Mutational analysis of a nanobody designed against a DUF3781 protein

The target was a DUF3781 domain-containing protein from Eubacteriales, with the sequence: MRRVAPARAGEGTVRENTAPPRPHELHTTPLGAARLCKNLGFAPQDVMRQCIRCIAQPGAVYQRRGKNWYITSADCEFVVNAGSGTVITAHRRPPPQNGS

The starting nanobody, numbered sequentially along its chain, was: QVQLQESGGGLVQAGGSLRLSCAASGYTDSINLTAWYRQAPGKEREFVAAILSSGIPAYADSVKGRFTISRDNAKNTVYLQMNSLKPEDTAVYYCAALEITEYSAALYWGQGTQVTVSS

The two are predicted to dock like this:
């Protein structure tokens, strides 16, 4: 079992007998897809494409809470399991207060 | 940390083609997807296309059928083939890479490349 700590800017990297973990492929489940369609109005055949369009927007904010990343983008919040890359759910939220 | 370098922009006549490249370097093994955005003068930056590390693409409705995103895993490079260009495609095109892992989440941006489509 290997442990990989996040690297900080300006710190050296030790690579002996350690490989960086592969990124988790972003995906969803049948239940997650149903939630995305219901909550955000995504087309069932395009759920992951619609997630990508929303998540990969300028100004997206990422916050870790427990085992999940909460990704705020535009008027939506996505919940993604950090260990698996599973988009669990999403919902619309009020516009941000700091829009000045 | 991921660094992105766009290239391939330029001036082209309407109906023409360009191919943009986004070369990634640094800790690229954690990239979940790479995307292209564009920003025209006086407008907000908008999504153009994205590709997951698995190769699954996504497109904005305005570019479907005209633009194709692809990747070369050996080179850590993502391409945007832009065909049937219109004056409305004129913008600075930005490459972005999304990293979501157990330990970190970030969206990295390149510096942009200008695409100008003349009538």
């Amino acid at each position: 079992m290997r442990r990989v700590a996040p690297a900080r800017a300006g710190e050296g990297t030790v690579r002996e007998n350690t490989a960086p973990p592969r990124p988790h492929e972003l995906h969803t489940t049948p239940l997650g897809a149903a939630r995305l369609c219901k909550n955000l109005g995504f087309a069932p055949q395009d759920v992951m494409r619609q997630c990508i369009r929303c998540i990969a927007q300028p100004g997206a904010v990422y916050q870790r809470r427990g085992k999940n990343w909460y990704i705020t983008s535009a008027d939506c919040e996505f919940v993604v399991n950090a260990g698996s890359g599973t988009v669990i759910t999403a919902h619309r939220r009020p516009p941000p207060q700091n829009g000045s | 940390q991921v660094q992105l370098q766009e290239s391939g922009g330029g001036l082209v006549q309407a109906g023409g083609s360009l191919r943009l490249s986004c070369a990634a370097s640094g800790y690229t093994d954690s990239i979940n997807l790479t995307a292209w955005y564009r920003q025209a003068p006086g407008k907000e930056r908008e999504f153009v296309a994205a590709i997951l590390s698995s190769g699954i693409p996504a497109y904005a409705d305005s570019v479907k059928g005209r633009f194709t995103i692809s990747r070369d895993n050996a080179k850590n490079t993502v391409y945007l083939q832009m065909n049937s260009l219109k004056p409305e495609d004129t913008a600075v095109y930005y490459c972005a890479a999304l990293e979501i892992t157990e330990y970190s989440a970030a969206l990295y941006w390149g510096q942009g490349t200008q695409v100008t489509v003349s009538s």

All structures were computed models of the complex, and all binding outcomes were predicted from them rather than measured.

The first design introduced Ile31Leu + Ala58Ser + Ile100His into the nanobody. Ile31 had grazed target Pro23, Ala58 had rested on target Arg49, and Ile100 in CDR3 had packed against target Leu26 and Trp69. The combination was predicted to be harmful, so the starting sequence remained the baseline. No reliable pose emerged. Making two nonpolar contact residues more polar may have been responsible, although no mutation was isolated.

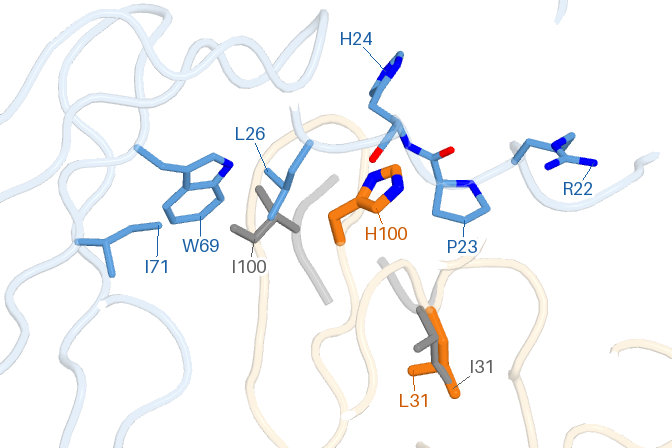
Ile100His and Ile31Leu are overlaid on the baseline pose near target Pro23, Leu26 and Trp69, with old side chains gray, new ones orange and target residues blue. Throughout, dashed lines are the polar contacts of just the one model drawn; the description keeps to bonds found in a majority of the models.

In Pro57Leu + Thr101Val + Ala105Ser, the proline had lacked a steady partner, the Thr101 backbone had hydrogen-bonded to target Trp69, and Ala105 had lain against target Tyr62 and Trp69. These mutations were also predicted to be harmful and were dropped. The complex could not be modeled confidently, but a serine hydroxyl may have suited the two aromatic rings poorly.

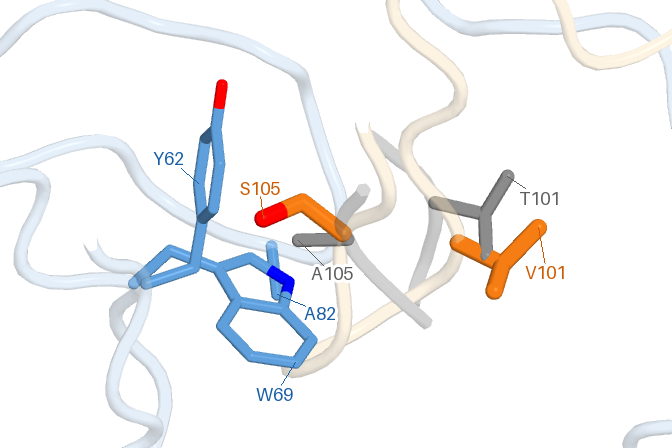
Ala105Ser and Thr101Val are overlaid on the baseline pose beside target Tyr62, Trp69 and Ala82.

Pro57Trp changed only that unengaged CDR2 proline. Predicted to be helpful, it entered the baseline. Trp57 packed against target Arg49 and hydrogen-bonded to it through the backbone. The pose shifted, removing the bond from Ser54 to target Glu25 and the contact of Ala58 with Arg49, but also separating binder Lys64 from the like-charged Arg49. The benefit may have come from the backbone bond and reduced repulsion as much as from the indole ring.

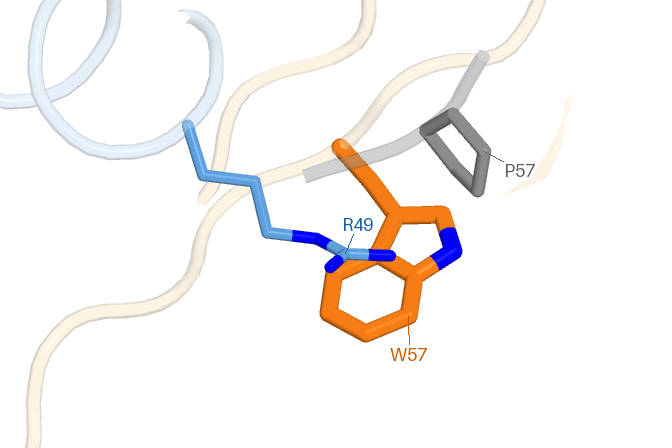
Pro57Trp is shown with target Arg49.

Asp29Ile + Leu107Gly replaced a CDR1 aspartate at the edge of target Pro23 and His24 and a CDR3 leucine that now only brushed target Tyr62. The pair was predicted to be very harmful and was rejected. No dependable pose was obtained, and such light contacts hardly explained the loss, though glycine may have loosened CDR3.

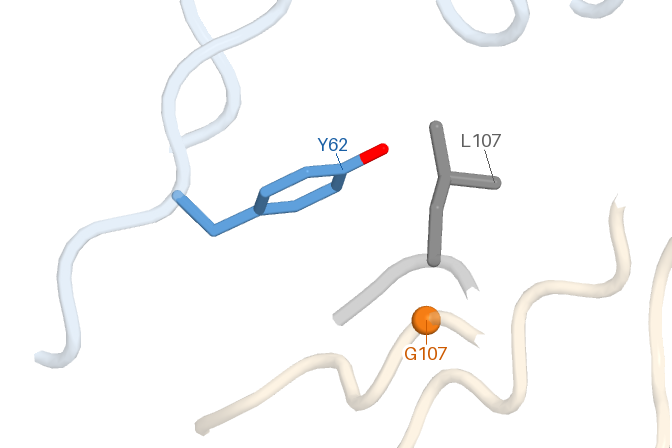
Leu107Gly is overlaid on the baseline pose near target Tyr62.

Leu52Ile + Ser104Asp altered a CDR2 leucine seated on target Leu26 and Ile52 and a serine lightly touching target Trp69. This design was predicted to be severely harmful, and the baseline stood. No convincing pose was found. A β-branched side chain may have fitted the hydrophobic patch badly, or a new charge may have been costly beside the tryptophan.

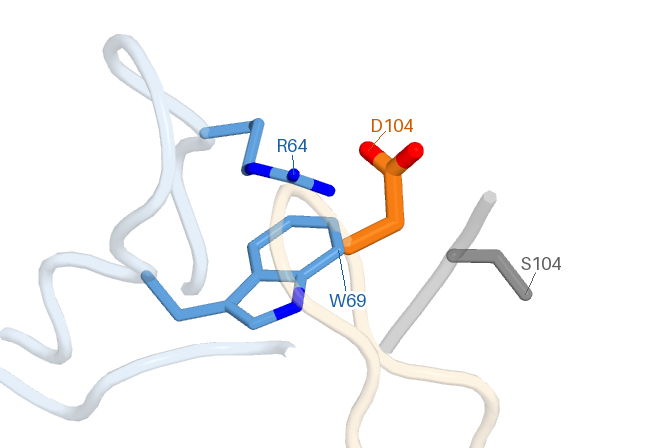
Ser104Asp is overlaid on the baseline pose near target Arg64 and Trp69.

Ile100Asn replaced a residue that packed against target Trp69 and hydrogen-bonded through its backbone to target His24. On its own, it was predicted to be very harmful and was discarded. The nanobody could no longer be placed with confidence. Because asparagine is similar in size but polar, the result suggested that this position needed a hydrophobic side chain.

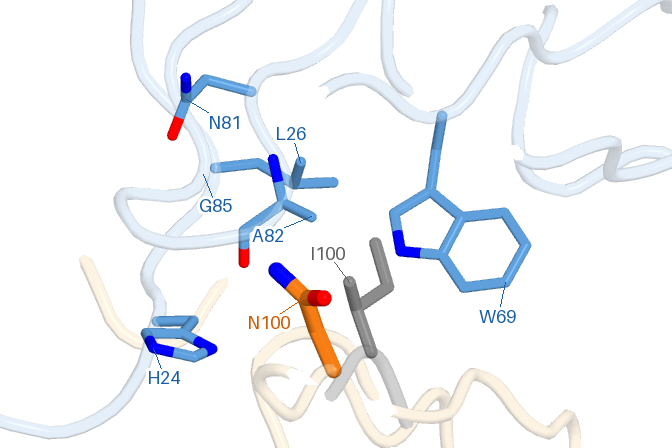
Ile100Asn is overlaid on the baseline pose among target His24, Leu26 and Trp69.

Tyr27Val changed a CDR1 residue with no persistent target contact. The mutation was predicted to be harmless but offered no gain and was not retained. Valine likewise found no partner, consistent with a position outside the interface.

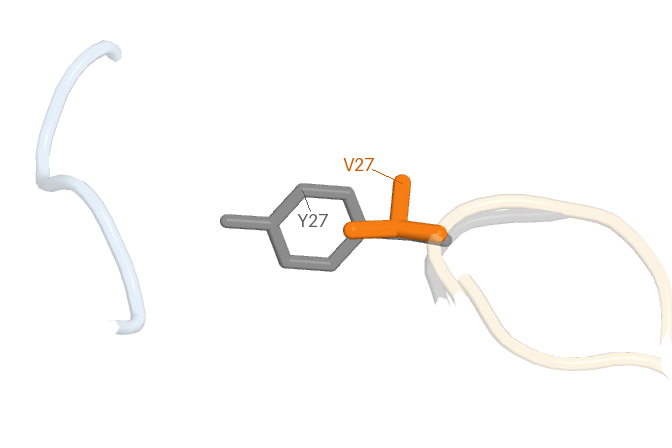
Tyr27Val is shown with the baseline overlaid on the new pose and no target residue close enough to draw.

Ile100Leu + Leu107Phe exchanged the isoleucine that engaged target His24 and Trp69 and the leucine that skimmed target Tyr62. Together they were predicted to be helpful, and both joined the baseline. Leu100 lacked the bond to His24 but packed against both Tyr62 and Trp69, while Phe107 still made only a glancing contact. Binder Ala58 also settled against target Arg49 and Arg53. Leucine plausibly fitted the aromatic pair better, although the two mutations were not separated.

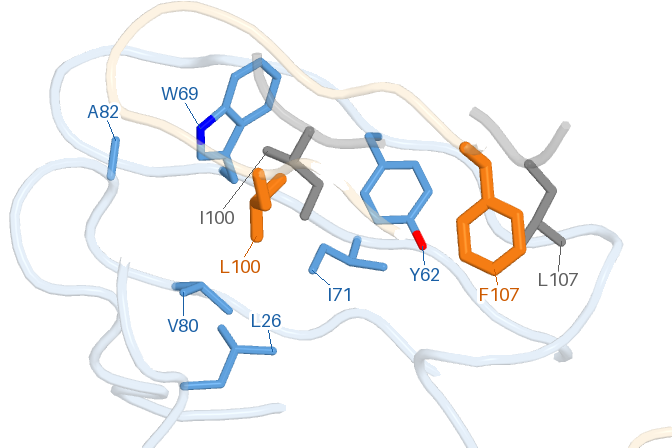
Ile100Leu and Leu107Phe are shown with target Leu26, Tyr62 and Trp69.

Tyr103His altered a CDR3 residue in marginal contact with target Arg64 and Trp69. The prediction was that it was harmless, and the baseline was unchanged. Histidine lay against target Pro21 instead, apparently trading one peripheral contact for another of similar value.

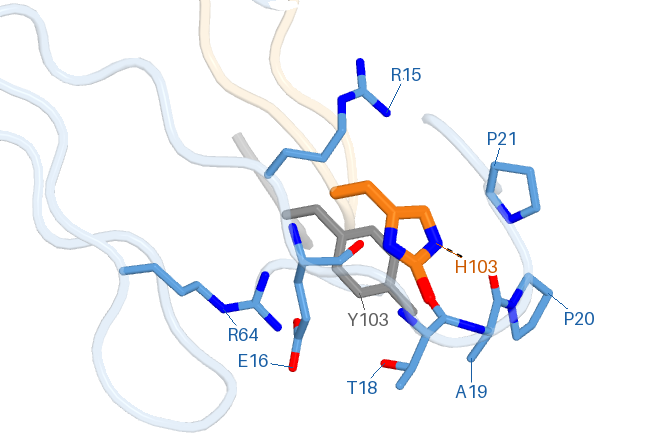
Tyr103His is shown near target Pro20, Pro21 and Arg64.

Leu33Val shortened a CDR1 side chain that rested on target Ala56. It was predicted to be harmful, so leucine was kept. Valine scarcely reached target Leu26 and Ile52, the pose moved, and binder Trp57 lost its backbone bond to target Arg49. The longer leucine probably helped hold the nanobody's orientation.

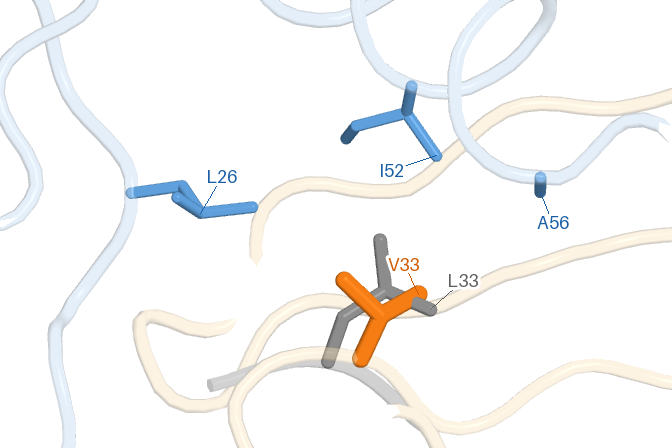
Leu33Val is shown with target Leu26, Ile52 and Ala56.

In Asp29Leu + Glu99Asp + Ala105Phe, Asp29 had grazed target Arg22 and Pro23, Glu99 had lacked a stable contact, and Ala105 had sat against target Tyr62 and Trp69. The set was predicted to be harmful and was not adopted. Neither Leu29 nor Asp99 engaged the target steadily. Phe105 kept both aromatic partners and added target Ile71, and Leu100 reached target Leu26. However, binder Asn32, Leu33 and Leu98 lost their packing against target Leu26, Ala56 and Tyr62, respectively. The bulky ring may have pried neighboring contacts apart.

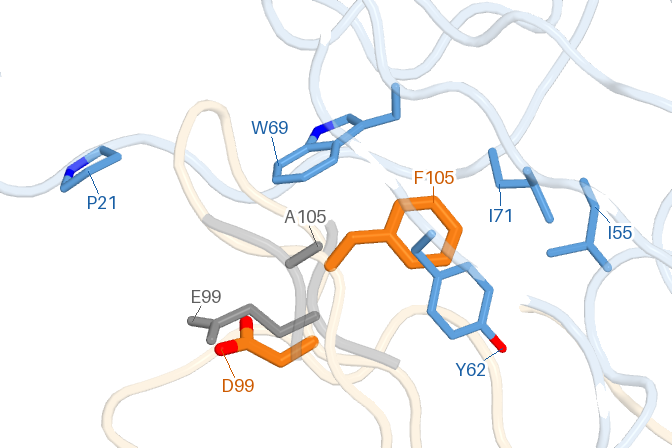
Ala105Phe and Glu99Asp are shown with target Tyr62, Trp69 and Ile71.

Ala106Thr changed a CDR3 residue that had no lasting contact with the target. It was predicted to be helpful and was carried forward. Threonine made no steady contact either, so the contacts did not explain the gain; an effect on loop conformation was one possibility.

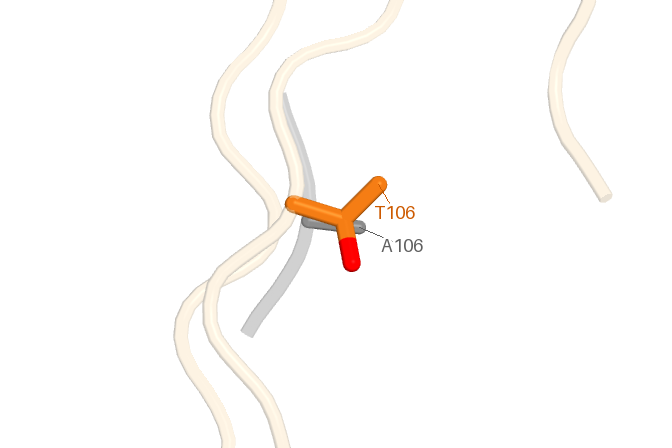
Ala106Thr is shown with the baseline overlaid on the new pose and no target residue within drawing range.

Tyr103Phe removed the hydroxyl from the tyrosine bordering target Arg64 and Trp69. Predicted to be harmless, it left the baseline as it was. Phenylalanine kept the same faint contacts, and binder Asn32 gained packing against target His24. The hydroxyl therefore seemed dispensable.

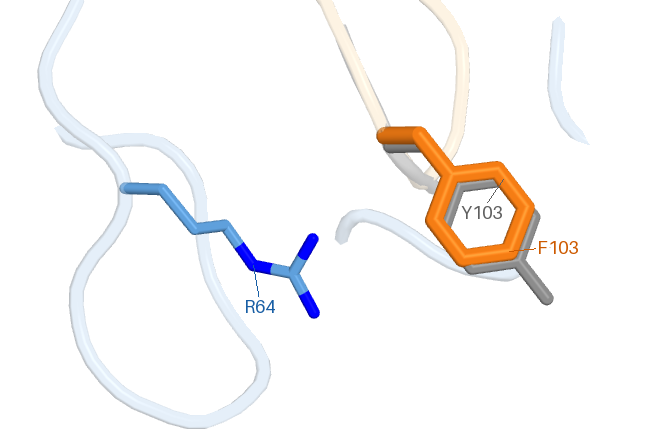
Tyr103Phe is shown beside target Arg64.

Trp57Ala + Glu102Tyr + Ser104Met spanned two loops. Trp57 had leaned on target Arg49, Glu102 had contacted target Ala82 and bonded through its backbone to target Arg64, and Ser104 had brushed target Trp69. The combination was predicted to be helpful and became the baseline. Ala57 formed a backbone hydrogen bond to Arg49, suggesting that the indole was unnecessary. Tyr102 preserved both earlier contacts and added target Pro21, while Met104 stayed marginal. Aromatic rings pack well on proline, which may have contributed, but no single mutation could be credited.

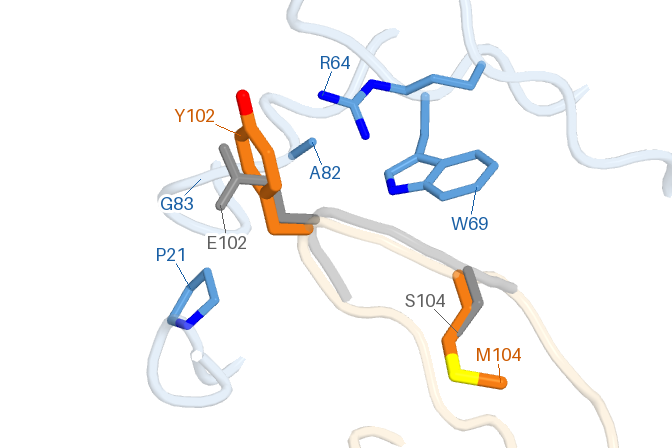
Glu102Tyr and Ser104Met are shown with target Pro21, Arg64, Trp69 and Ala82.

Ile56Ser replaced a CDR2 side chain packed against Ile52 in the target's helix. The mutation was predicted to be harmful and was set aside. Serine only just reached that residue, and the loss of hydrophobic contact was the likely cost.

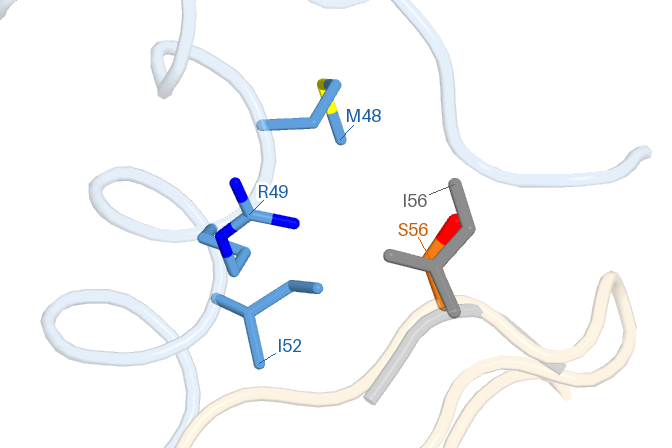
Ile56Ser is shown with target Met48, Arg49 and Ile52.

In Asp29Trp + Ser54His + Ala57His, the first two residues had lightly touched target Pro23 and Glu25, respectively, and Ala57 had supplied the backbone bond to target Arg49. This design was predicted to be very harmful and was rejected. Trp29 had no steady partner, whereas His54 packed against Glu25 and hydrogen-bonded to the backbone of target Leu26. His57 lost the backbone bond and merely grazed target Arg49 and Ile52. The histidines may have displaced CDR2 from the helix, outweighing the new contacts.

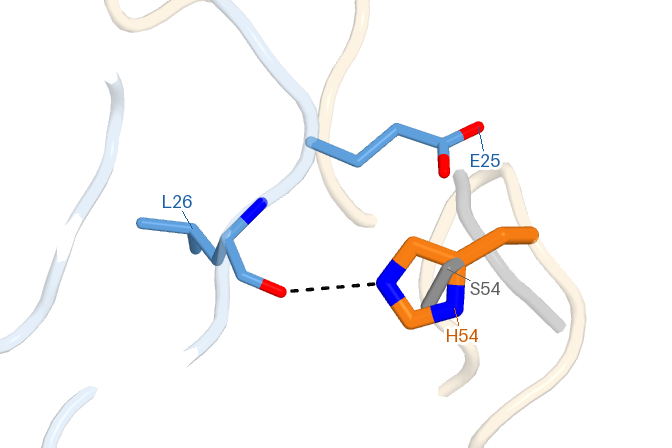
Ser54His is shown with target Glu25 and Leu26.

The best design overall carried Pro57Ala + Ile100Leu + Glu102Tyr + Ser104Met + Ala106Thr + Leu107Phe. Its interface was modeled with confidence, and it was predicted to bind far better than the start. Its sequence was: QVQLQESGGGLVQAGGSLRLSCAASGYTDSINLTAWYRQAPGKEREFVAAILSSGIAAYADSVKGRFTISRDNAKNTVYLQMNSLKPEDTAVYYCAALELTYYMATFYWGQGTQVTVSS

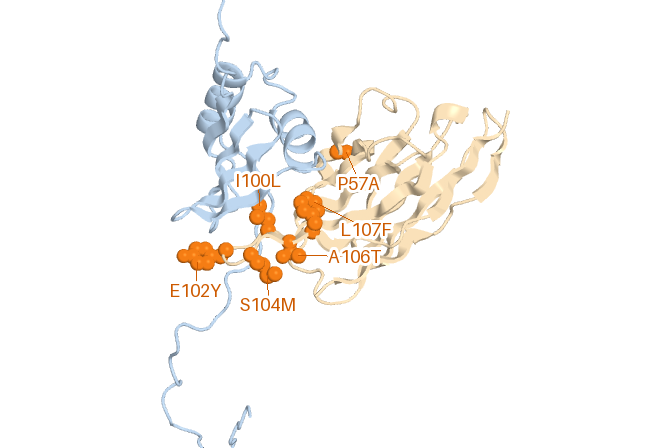
The final complex is shown with the target pale blue, the binder pale orange and side chains that differ from the start as orange spheres.

Taken together, the predictions favored a nonpolar CDR3 surface over target Tyr62 and Trp69, formed by binder Leu98, Leu100, Ala105 and Phe107. The evidence was clearest for a hydrophobic residue at position 100. Combined mutations also pointed to a small residue at 105, a substantial hydrophobic one at 107 and tyrosine at 102 against target Pro21. Backbone bonds from Thr101 and Tyr102 to target Trp69 and Arg64 supported this loop, and threonine was preferred at 106 without any steady contact.

Along the target helix bearing Ile52 and Ala56, the predictions favored keeping binder Leu33 and Ile56, and probably Leu52, with position 57 able to make a backbone bond to target Arg49. Ala58 and framework Tyr37 and Phe47 extended this packing, and Asp61 formed a salt bridge with target Arg53. Binder positions 27 and 103 tolerated the mutations tried. The predictions disfavored polar residues at the hydrophobic contacts, shorter side chains at 33 and 56, and added bulk that gained local contacts at the expense of established ones.